# Minibinder interface with an ArsR family regulator

The target is an ArsR family transcriptional regulator from Methanosarcinaceae.

Target sequence: MYPIELANPKITGKWEDFFKVLSDETRLRILMLLNQRELCVCEICQILDLPQPKVSRHLAKMRDLDIVRGKKEDQWVFYYLNIADPLFKGIIQQMAENSQHHPLVCKDMEQLAEKESSGTMCARIKDKIGENS

Starting binder: GKITRKEIMVYNSAYWRYVYKGNKPSEEEAKELYEILKKKMGDDPEYLNPGYLPLPEDENITDEEIEEIEREADEIIEEFKKKRKQ

A model of the two together, with the target as the first chain:
């Protein structure tokens, strides 16, 4: 009989965890955005048009599952995908190549492209460091 | 005076919803709201902008708590709008 810690669900479940993430519409949309580039929380909220506490809840879950990670640069936190398994990367890539089949993901990609072309965002406010030249 | 995680979420939600969701305030209006909320958060402005940092405990926030956070943010926004009309 295995020790009690070997019966812990975390031992059994990287595939299950990955697919649980994909099964939630909001987490799927976040994952598809982060597949394109790293983003801060406020950018994700703006593109998805969702409340910050809701997006934060999903990011915390995805971070606990080690599917995303955050990096702090100055006072900003940027999130990025942490997926090394070739199987999962392949699934994500196939979903991205077929995003026209998901109207919300497709709309999110259009919003991301618009933000990138305009070069503007709350996350890039230089005047908060305005004491330096 | 320790500020709670929910209070941080309320103040951040109020600020970002006021600034970008339909209101398009002037730079002066946005700065005024920022200073009011910064005082409520104490001397650590890191939490308001851009310091909204998802924490591990955020995973457990319920839909009911999110609704409460957003309702409290509405109250802050409406109070701010009311004061500016005086």
């Amino acid at each position: 009989m295995y020790p009690i810690e070997l019966a812990n669900p975390k031992i059994t479940g990287k595939w299950e965890d990955f697919f649980k993430v994909l099964s939630d519409e909001t987490r799927l949309r976040i994952l598809m955005l982060l597949n394109q580039r790293e983003l801060c929380v406020c950018e994700i909220c703006q593109i998805l048009d969702l409340p910050q506490p809701k997006v934060s809840r999903h990011l915390a879950k995805m971070r606990d599952l080690d599917i995303v990670r955050g990096k702090k640069e100055d006072q900003w936190v940027f999130y990025y995908l942490n997926i090394a398994d070739p199987l999962f990367k392949g699934i994500i890539q196939q979903m991205a190549e077929n995003s026209q089949h998901h109207p919300l993901v497709c709309k999110d990609m259009e919003q991301l492209a618009e933000k990138e072309s305009s070069g503007t965002m709350c996350a890039r406010i230089k005047d908060k460091i305005g004491e330096n030249s | 005076g320790k500020i709670t995680r929910k209070e941080i979420m309320v103040y951040n939600s109020a600020y970002w919803r006021y600034v970008y969701k339909g209101n398009k305030p002037s730079e002066e209006e946005a700065k005024e709201l920022y200073e009011i909320l910064k005082k409520k958060m104490g001397d650590d402005p890191e939490y308001l902008n851009p310091g909204y940092l998802p924490l591990p405990e955020d995973e457990n926030i319920t839909d009911e708590e999110i609704e409460e956070i957003e309702r409290e943010a509405d109250e802050i926004i409406e109070e701010f709008k009311k004061k500016r009309k005086q």

All structures and binding effects described here are computed predictions, not experimental measurements.

## The central loop and helix 3

Step 1 makes the swap E59D in binder helix 3, where E59 forms a salt bridge with target K61 and lies near the like-charged target D64. The variant ranks worse, so the starting binder remains the reference, the design on which swaps are made. D59 holds no lasting contact and the binder shifts, probably because aspartate is too short to reach the lysine.

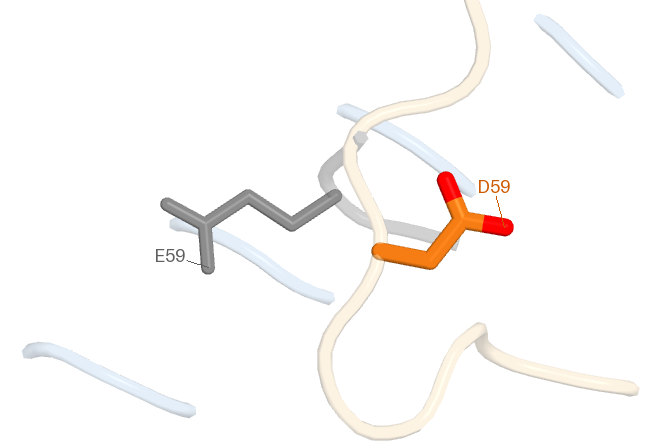
E59D, with the old binder overlaid on the new pose, the old side chain gray and the new one orange; target residues, otherwise blue, are too distant to appear. These views use one predicted model apiece and draw its polar contacts as dashes; only those that persist from model to model count as bonds in the text.

Step 2 combines P50V and D58P. Binder loop residue P50 rests against target Q75 and W76, while binder D58 hydrogen bonds to target S56. The result is a large predicted loss. No reliable binding pose emerges, so there are no new contacts to interpret. Proline may distort helix 3, but the two swaps cannot be judged separately.

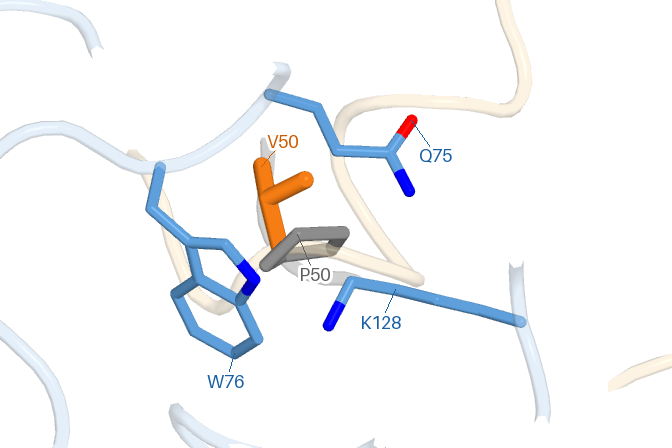
P50V, overlaid on the earlier design's pose, with target Q75, W76 and K128.

Step 3 tries L55F at a binder loop position that only grazes target A60. It is predicted to weaken binding. F55 merely brushes target R63, and the binder moves, separating its M9 from target P53 and its P54 from target Y79. The ring seems to disturb the fit while adding little of its own.

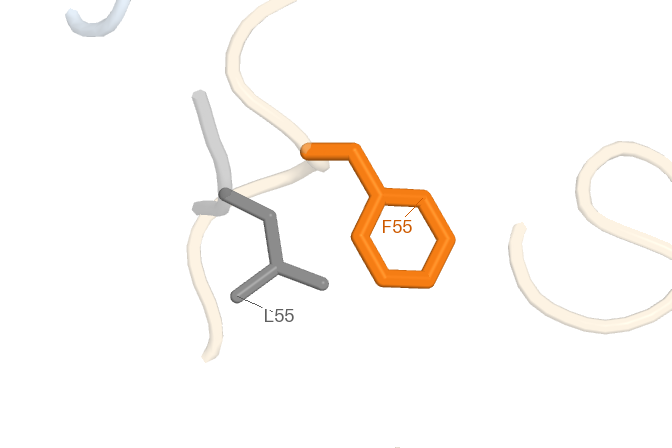
L55F, with no target residue near enough to be drawn.

Step 4, D58E, lengthens the binder side chain that touches and hydrogen bonds to target S56. This ranks worse than the reference. E58 finds no stable partner, and in the shifted pose binder Y52 leaves target Q52 and binder P54 leaves target Y79. Since the charge is the same, the extra length is the likely problem.

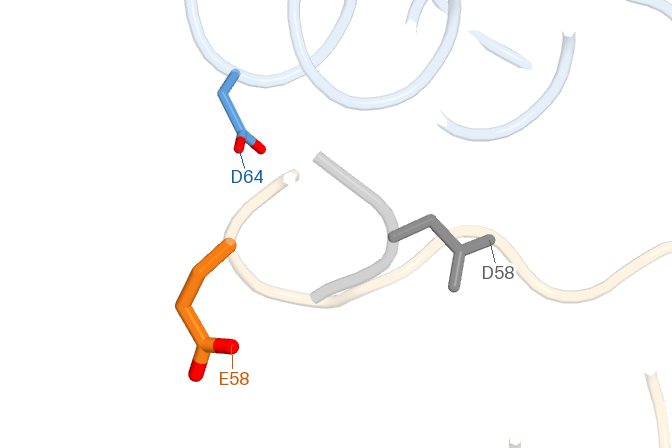
D58E near target D64, with the old binder overlaid on the new pose.

Step 5 pairs the loop swaps L53E and I61L. Binder L53 lies against target V77, and the backbone of binder I61 hydrogen bonds to target R57. The pair is predicted to boost binding and becomes the reference. Both contacts persist, L61 now also meets target P53, and binder I66 reaches target R57, although binder D58 gives up its hydrogen bond. Leucine's different branching may fit better against the proline ring, but neither swap is tested alone.

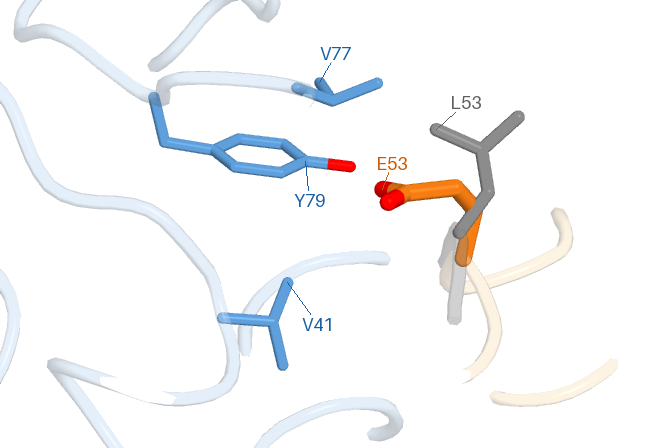
L53E beside target V41, V77 and Y79.

Step 6 makes N49Q and D58E. Binder N49 has only glancing contact with target W76 and K126, and binder D58 leans on target S56. Together they are predicted to diminish binding. Q49 has no lasting partner, whereas E58 hydrogen bonds to target Q52 and S56. The pose shifts, however, and binder M9 comes off target P53, suggesting that the new bonds do not make up for the disturbed packing.

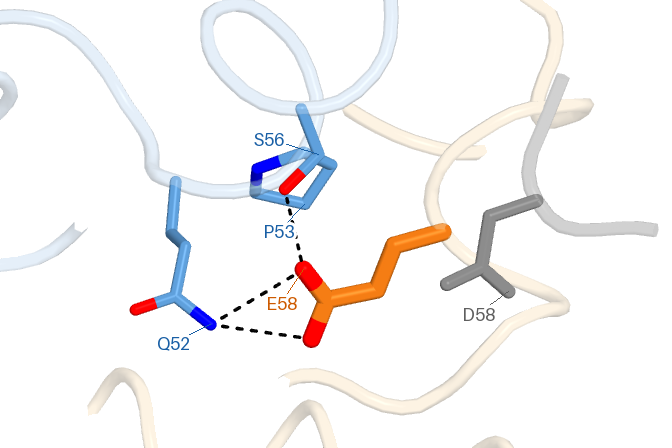
D58E with target Q52, P53 and S56, the old binder overlaid on the new pose.

Step 7 joins P54F with D58E. Binder P54 nestles among target V41, S56, L59 and Y79, with its backbone bonded to target R63, and binder D58 touches the same serine. The variant ranks far worse. It cannot be placed on the target with confidence. Phenylalanine may be too bulky for the proline's niche, though D58E was already unfavorable alone.

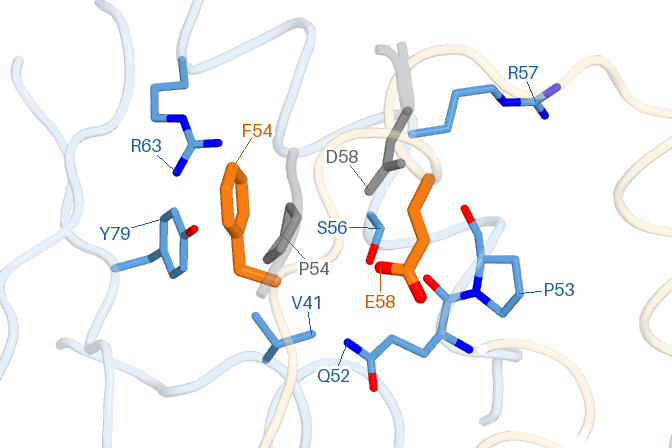
P54F and D58E, overlaid on the earlier design's pose, with target residues including V41, S56, R63 and Y79.

## Helices 1, 2 and 4

Step 8 changes neighbors in binder helix 1 with Y15L and W16Y. Y15 has no consistent target contact, and W16 only skims target Q46 and C122. This is a predicted gain, and both swaps enter the reference. L15 settles against target I125, while Y16 fits against target C42, C45, Q46 and Q52 and hydrogen bonds to the Q46 backbone. Binder V19 and Y20 also gain contacts. The smaller side chains may let the whole helix seat more closely, but the credit belongs to the pair.

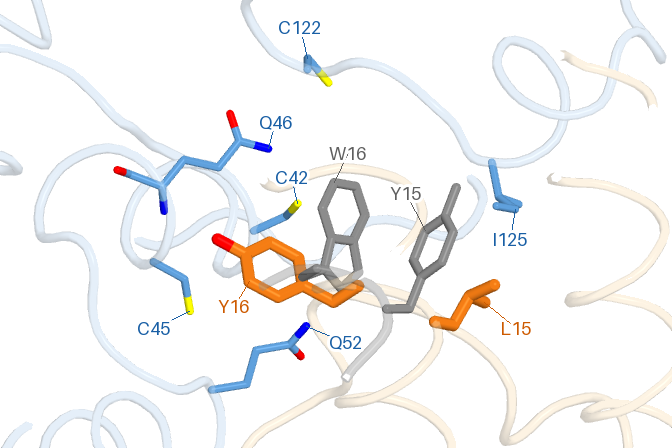
W16Y and Y15L with target C42, C45, Q46, Q52, C122 and I125.

Step 9 tests E27Y in binder helix 2, where E27 lies against target I129 and G130. Binding is predicted to weaken. Y27 touches I129 and hydrogen bonds to its backbone, but binder Y20 loses its bonds to the backbone of target A123 and I125. Accommodating the ring may draw this stretch of the target away from helix 1.

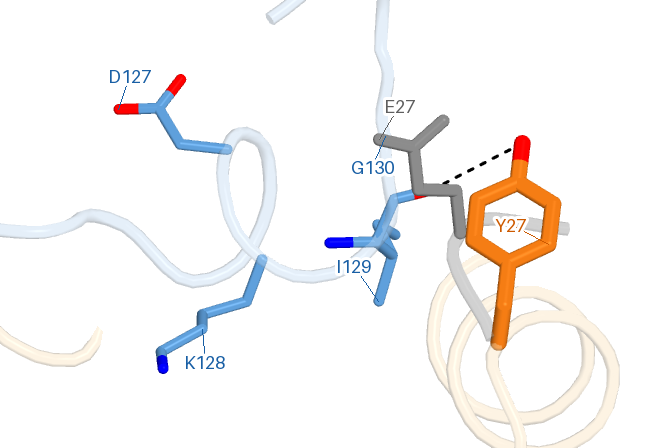
E27Y beside target D127, K128, I129 and G130.

Step 10 combines E27D, at that same contact with target I129 and G130, and Y52H, where the binder's loop tyrosine rests on target Q52. The predicted loss is large. D27 only grazes target K128, H52 scarcely reaches target V41 and Q52, and the salt bridge from binder K31 to target E131 disappears. Both replacements may be too small to maintain the packing; their separate shares are unknown.

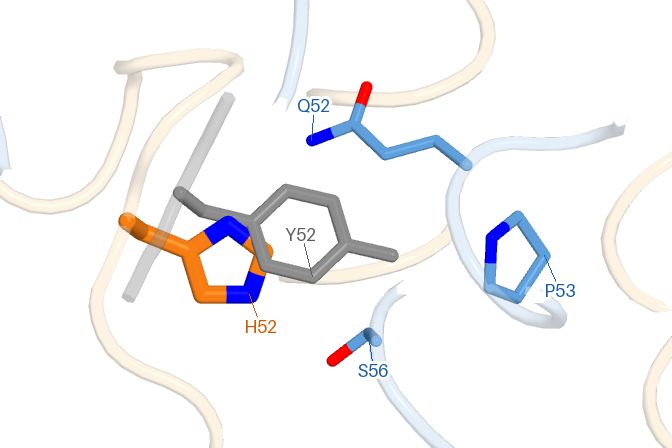
Y52H with target Q52, P53 and S56.

Step 11 replaces two binder glutamates through E27K and E53I. In the reference, E27 touches target I129 and G130, while E53 contacts target V77 and forms salt bridges with target R63 and K72. The variant ranks worse. K27 keeps the old contacts and adds target K128, but I53 retains only V77. The lost salt bridges are a plausible cause, as is placing a positive charge beside a target lysine.

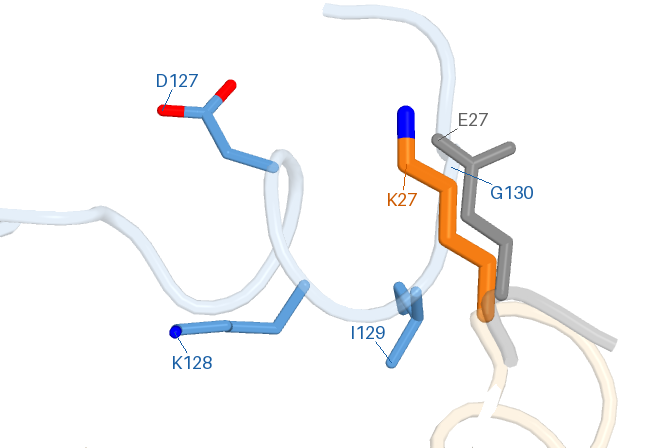
E27K alongside target D127, K128, I129 and G130.

Step 12 makes D63V in binder helix 4, where the aspartate forms a salt bridge with target R57. The swap is predicted to diminish binding. V63 hardly touches the arginine, and although binder L61 now lies against it, that packing apparently cannot replace the charge pair.

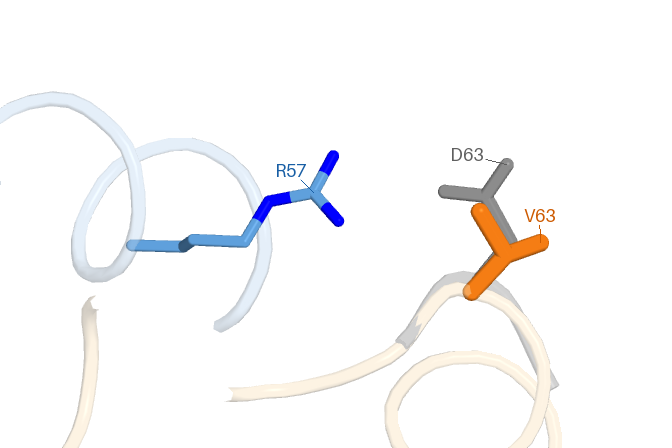
D63V next to target R57.

Step 13 is Y20S in helix 1. Binder Y20 sits against target C42, I125 and K128 and hydrogen bonds to the backbone of target A123 and I125. A predicted loss follows. S20 just brushes target Q46 and I125, and binder L15 also parts from I125. Serine keeps a hydroxyl, but probably lacks both the reach to bond and the surface to pack.

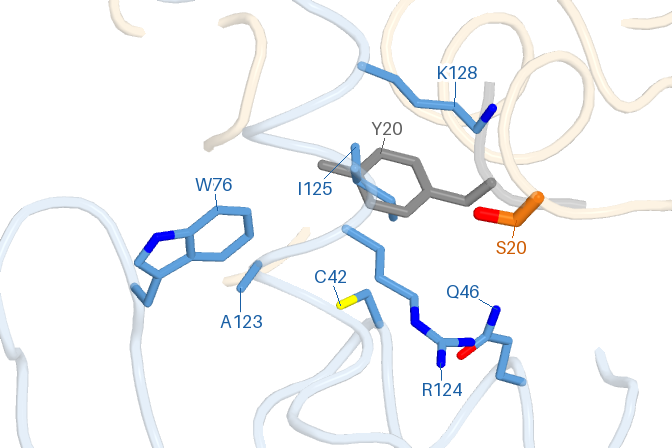
Y20S with target residues including C42, Q46, A123, I125 and K128.

Step 14 pairs S26Y with E27A. Binder S26, in the loop before helix 2, has no regular target partner, while E27 meets target I129 and G130. This design ranks worse. Neither new residue holds on to the target, and binder K31 loses its salt bridge with target E131. Trimming position 27 may loosen helix 2, though an effect of the tyrosine cannot be excluded.

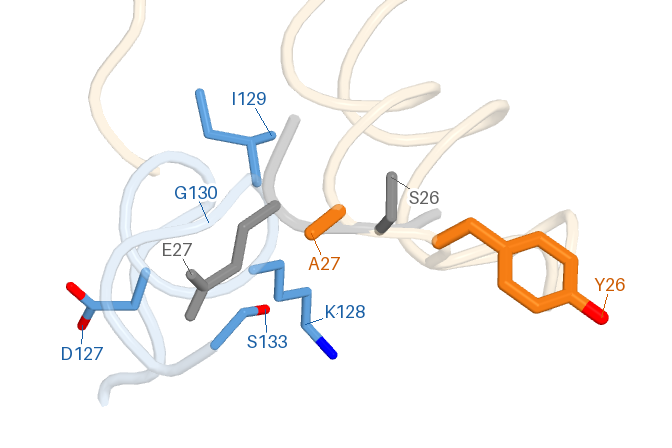
E27A and S26Y with target D127, K128, I129, G130 and S133.

## Binder residues 49 to 61

Step 15 introduces G51M and Y52M in the central loop. Binder G51 lightly touches target V41, C42 and Q52, and binder Y52 rests on that glutamine. The pair is predicted to weaken binding. M51 reaches target C40, C42 and W76, while M52 only grazes target V41. Losing the aromatic ring, or glycine's backbone freedom, may outweigh the added packing.

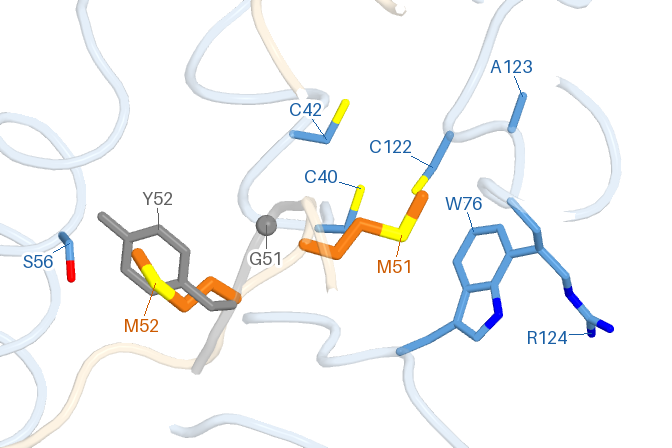
G51M and Y52M with target residues including C40, C42, S56 and W76.

Step 16 makes N49D, where the binder's asparagine now hydrogen bonds to the backbone of target Q75. It is predicted to strengthen binding and becomes the reference. Binder D49 lies against target R124, forms a salt bridge with it and hydrogen bonds to the backbone of target I125. Adding a complementary charge with little change in size probably explains the gain, which comes even though binder Y16 loses target C42, C45 and its bond to Q46.

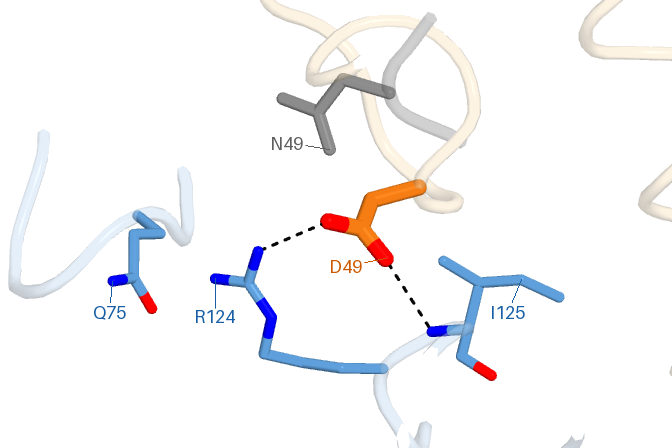
N49D with target Q75, R124 and I125.

Step 17 reverses a charge with E59R. Binder E59 touches target A60 and pairs with target K61, close to the acidic target D64. The variant ranks worse. R59 keeps the packing and pairs with D64 instead. As E59D also gave up the lysine and ranked worse, the bridge to K61 appears to matter more than relieving the repulsion from D64.

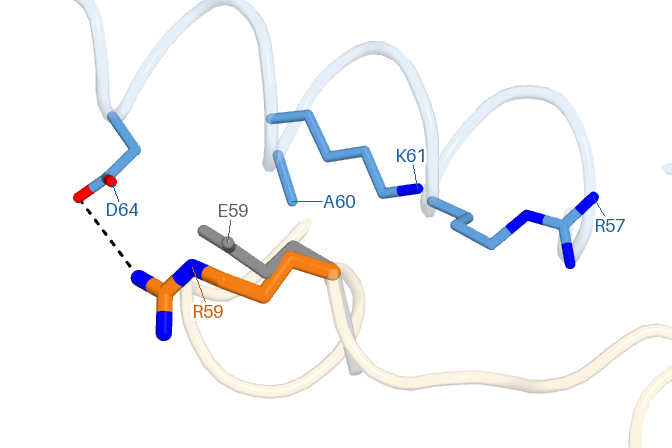
E59R with target R57, A60, K61 and D64.

Step 18 combines P54M and L61A. Binder P54 sits among target V41, S56, L59 and Y79, while binder L61 touches target P53 and bonds through its backbone to target R57. The swaps are predicted to diminish binding greatly. M54 keeps only S56, and A61 keeps only the backbone bond. Losing nonpolar packing at both sites is the likely cause, though their contributions are not separated.

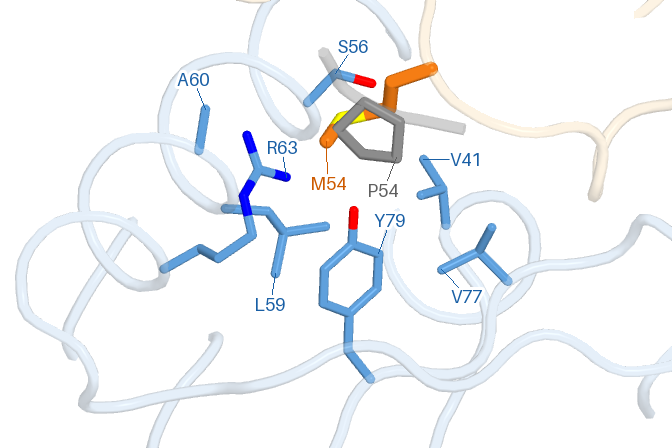
P54M with target residues including V41, S56, L59 and Y79.

## The interface as a whole

The best design is the reference from step 16, which carries Y15L, W16Y, N49D, L53E and I61L. It ranks far better than the start, and its interface is predicted with confidence.

Final binder: GKITRKEIMVYNSALYRYVYKGNKPSEEEAKELYEILKKKMGDDPEYLDPGYEPLPEDENLTDEEIEEIEREADEIIEEFKKKRKQ

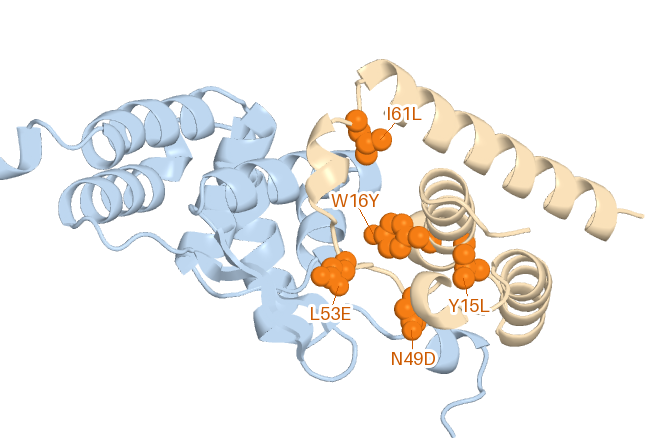
The final complex, with the target pale blue, the binder pale orange and the side chains that differ from the start as orange spheres.

The predictions favor a binder that packs closely around target V41, P53 and Y79 while also holding the target's C-terminal stretch, A123 to E131. In the first region, that means a compact proline at binder position 54, tyrosine at 52 against target Q52, and the nonpolar binder residues M9, L61, I66 and I69 around target P53. Support for binder positions 52, 54 and 61 comes from paired swaps, and for 9, 66 and 69 from modelled contacts alone.

Along the C-terminal stretch, the predictions favor tyrosine at binder position 20, which supplies both packing and hydrogen bonds to the target backbone, and glutamate at 27 against target I129. Binder L15 and Y16 are favored as a pair.

Acidic side chains are preferred opposite the target's basic ones: binder D49 with target R124, binder E59 with target K61, and binder D63 with target R57. Binder E53 is also retained, though its salt bridges appear only in some models. Length matters as well as charge, with aspartate preferred at binder position 58 and glutamate at 59.

The predictions argue against breaking those charge pairs, shrinking binder Y20, adding rings at binder positions 27 or 55, and the tested combinations that replace the loop prolines at 50 and 54. A new contact is no assurance of a predicted gain, particularly when the pose shifts or established contacts are lost to make it.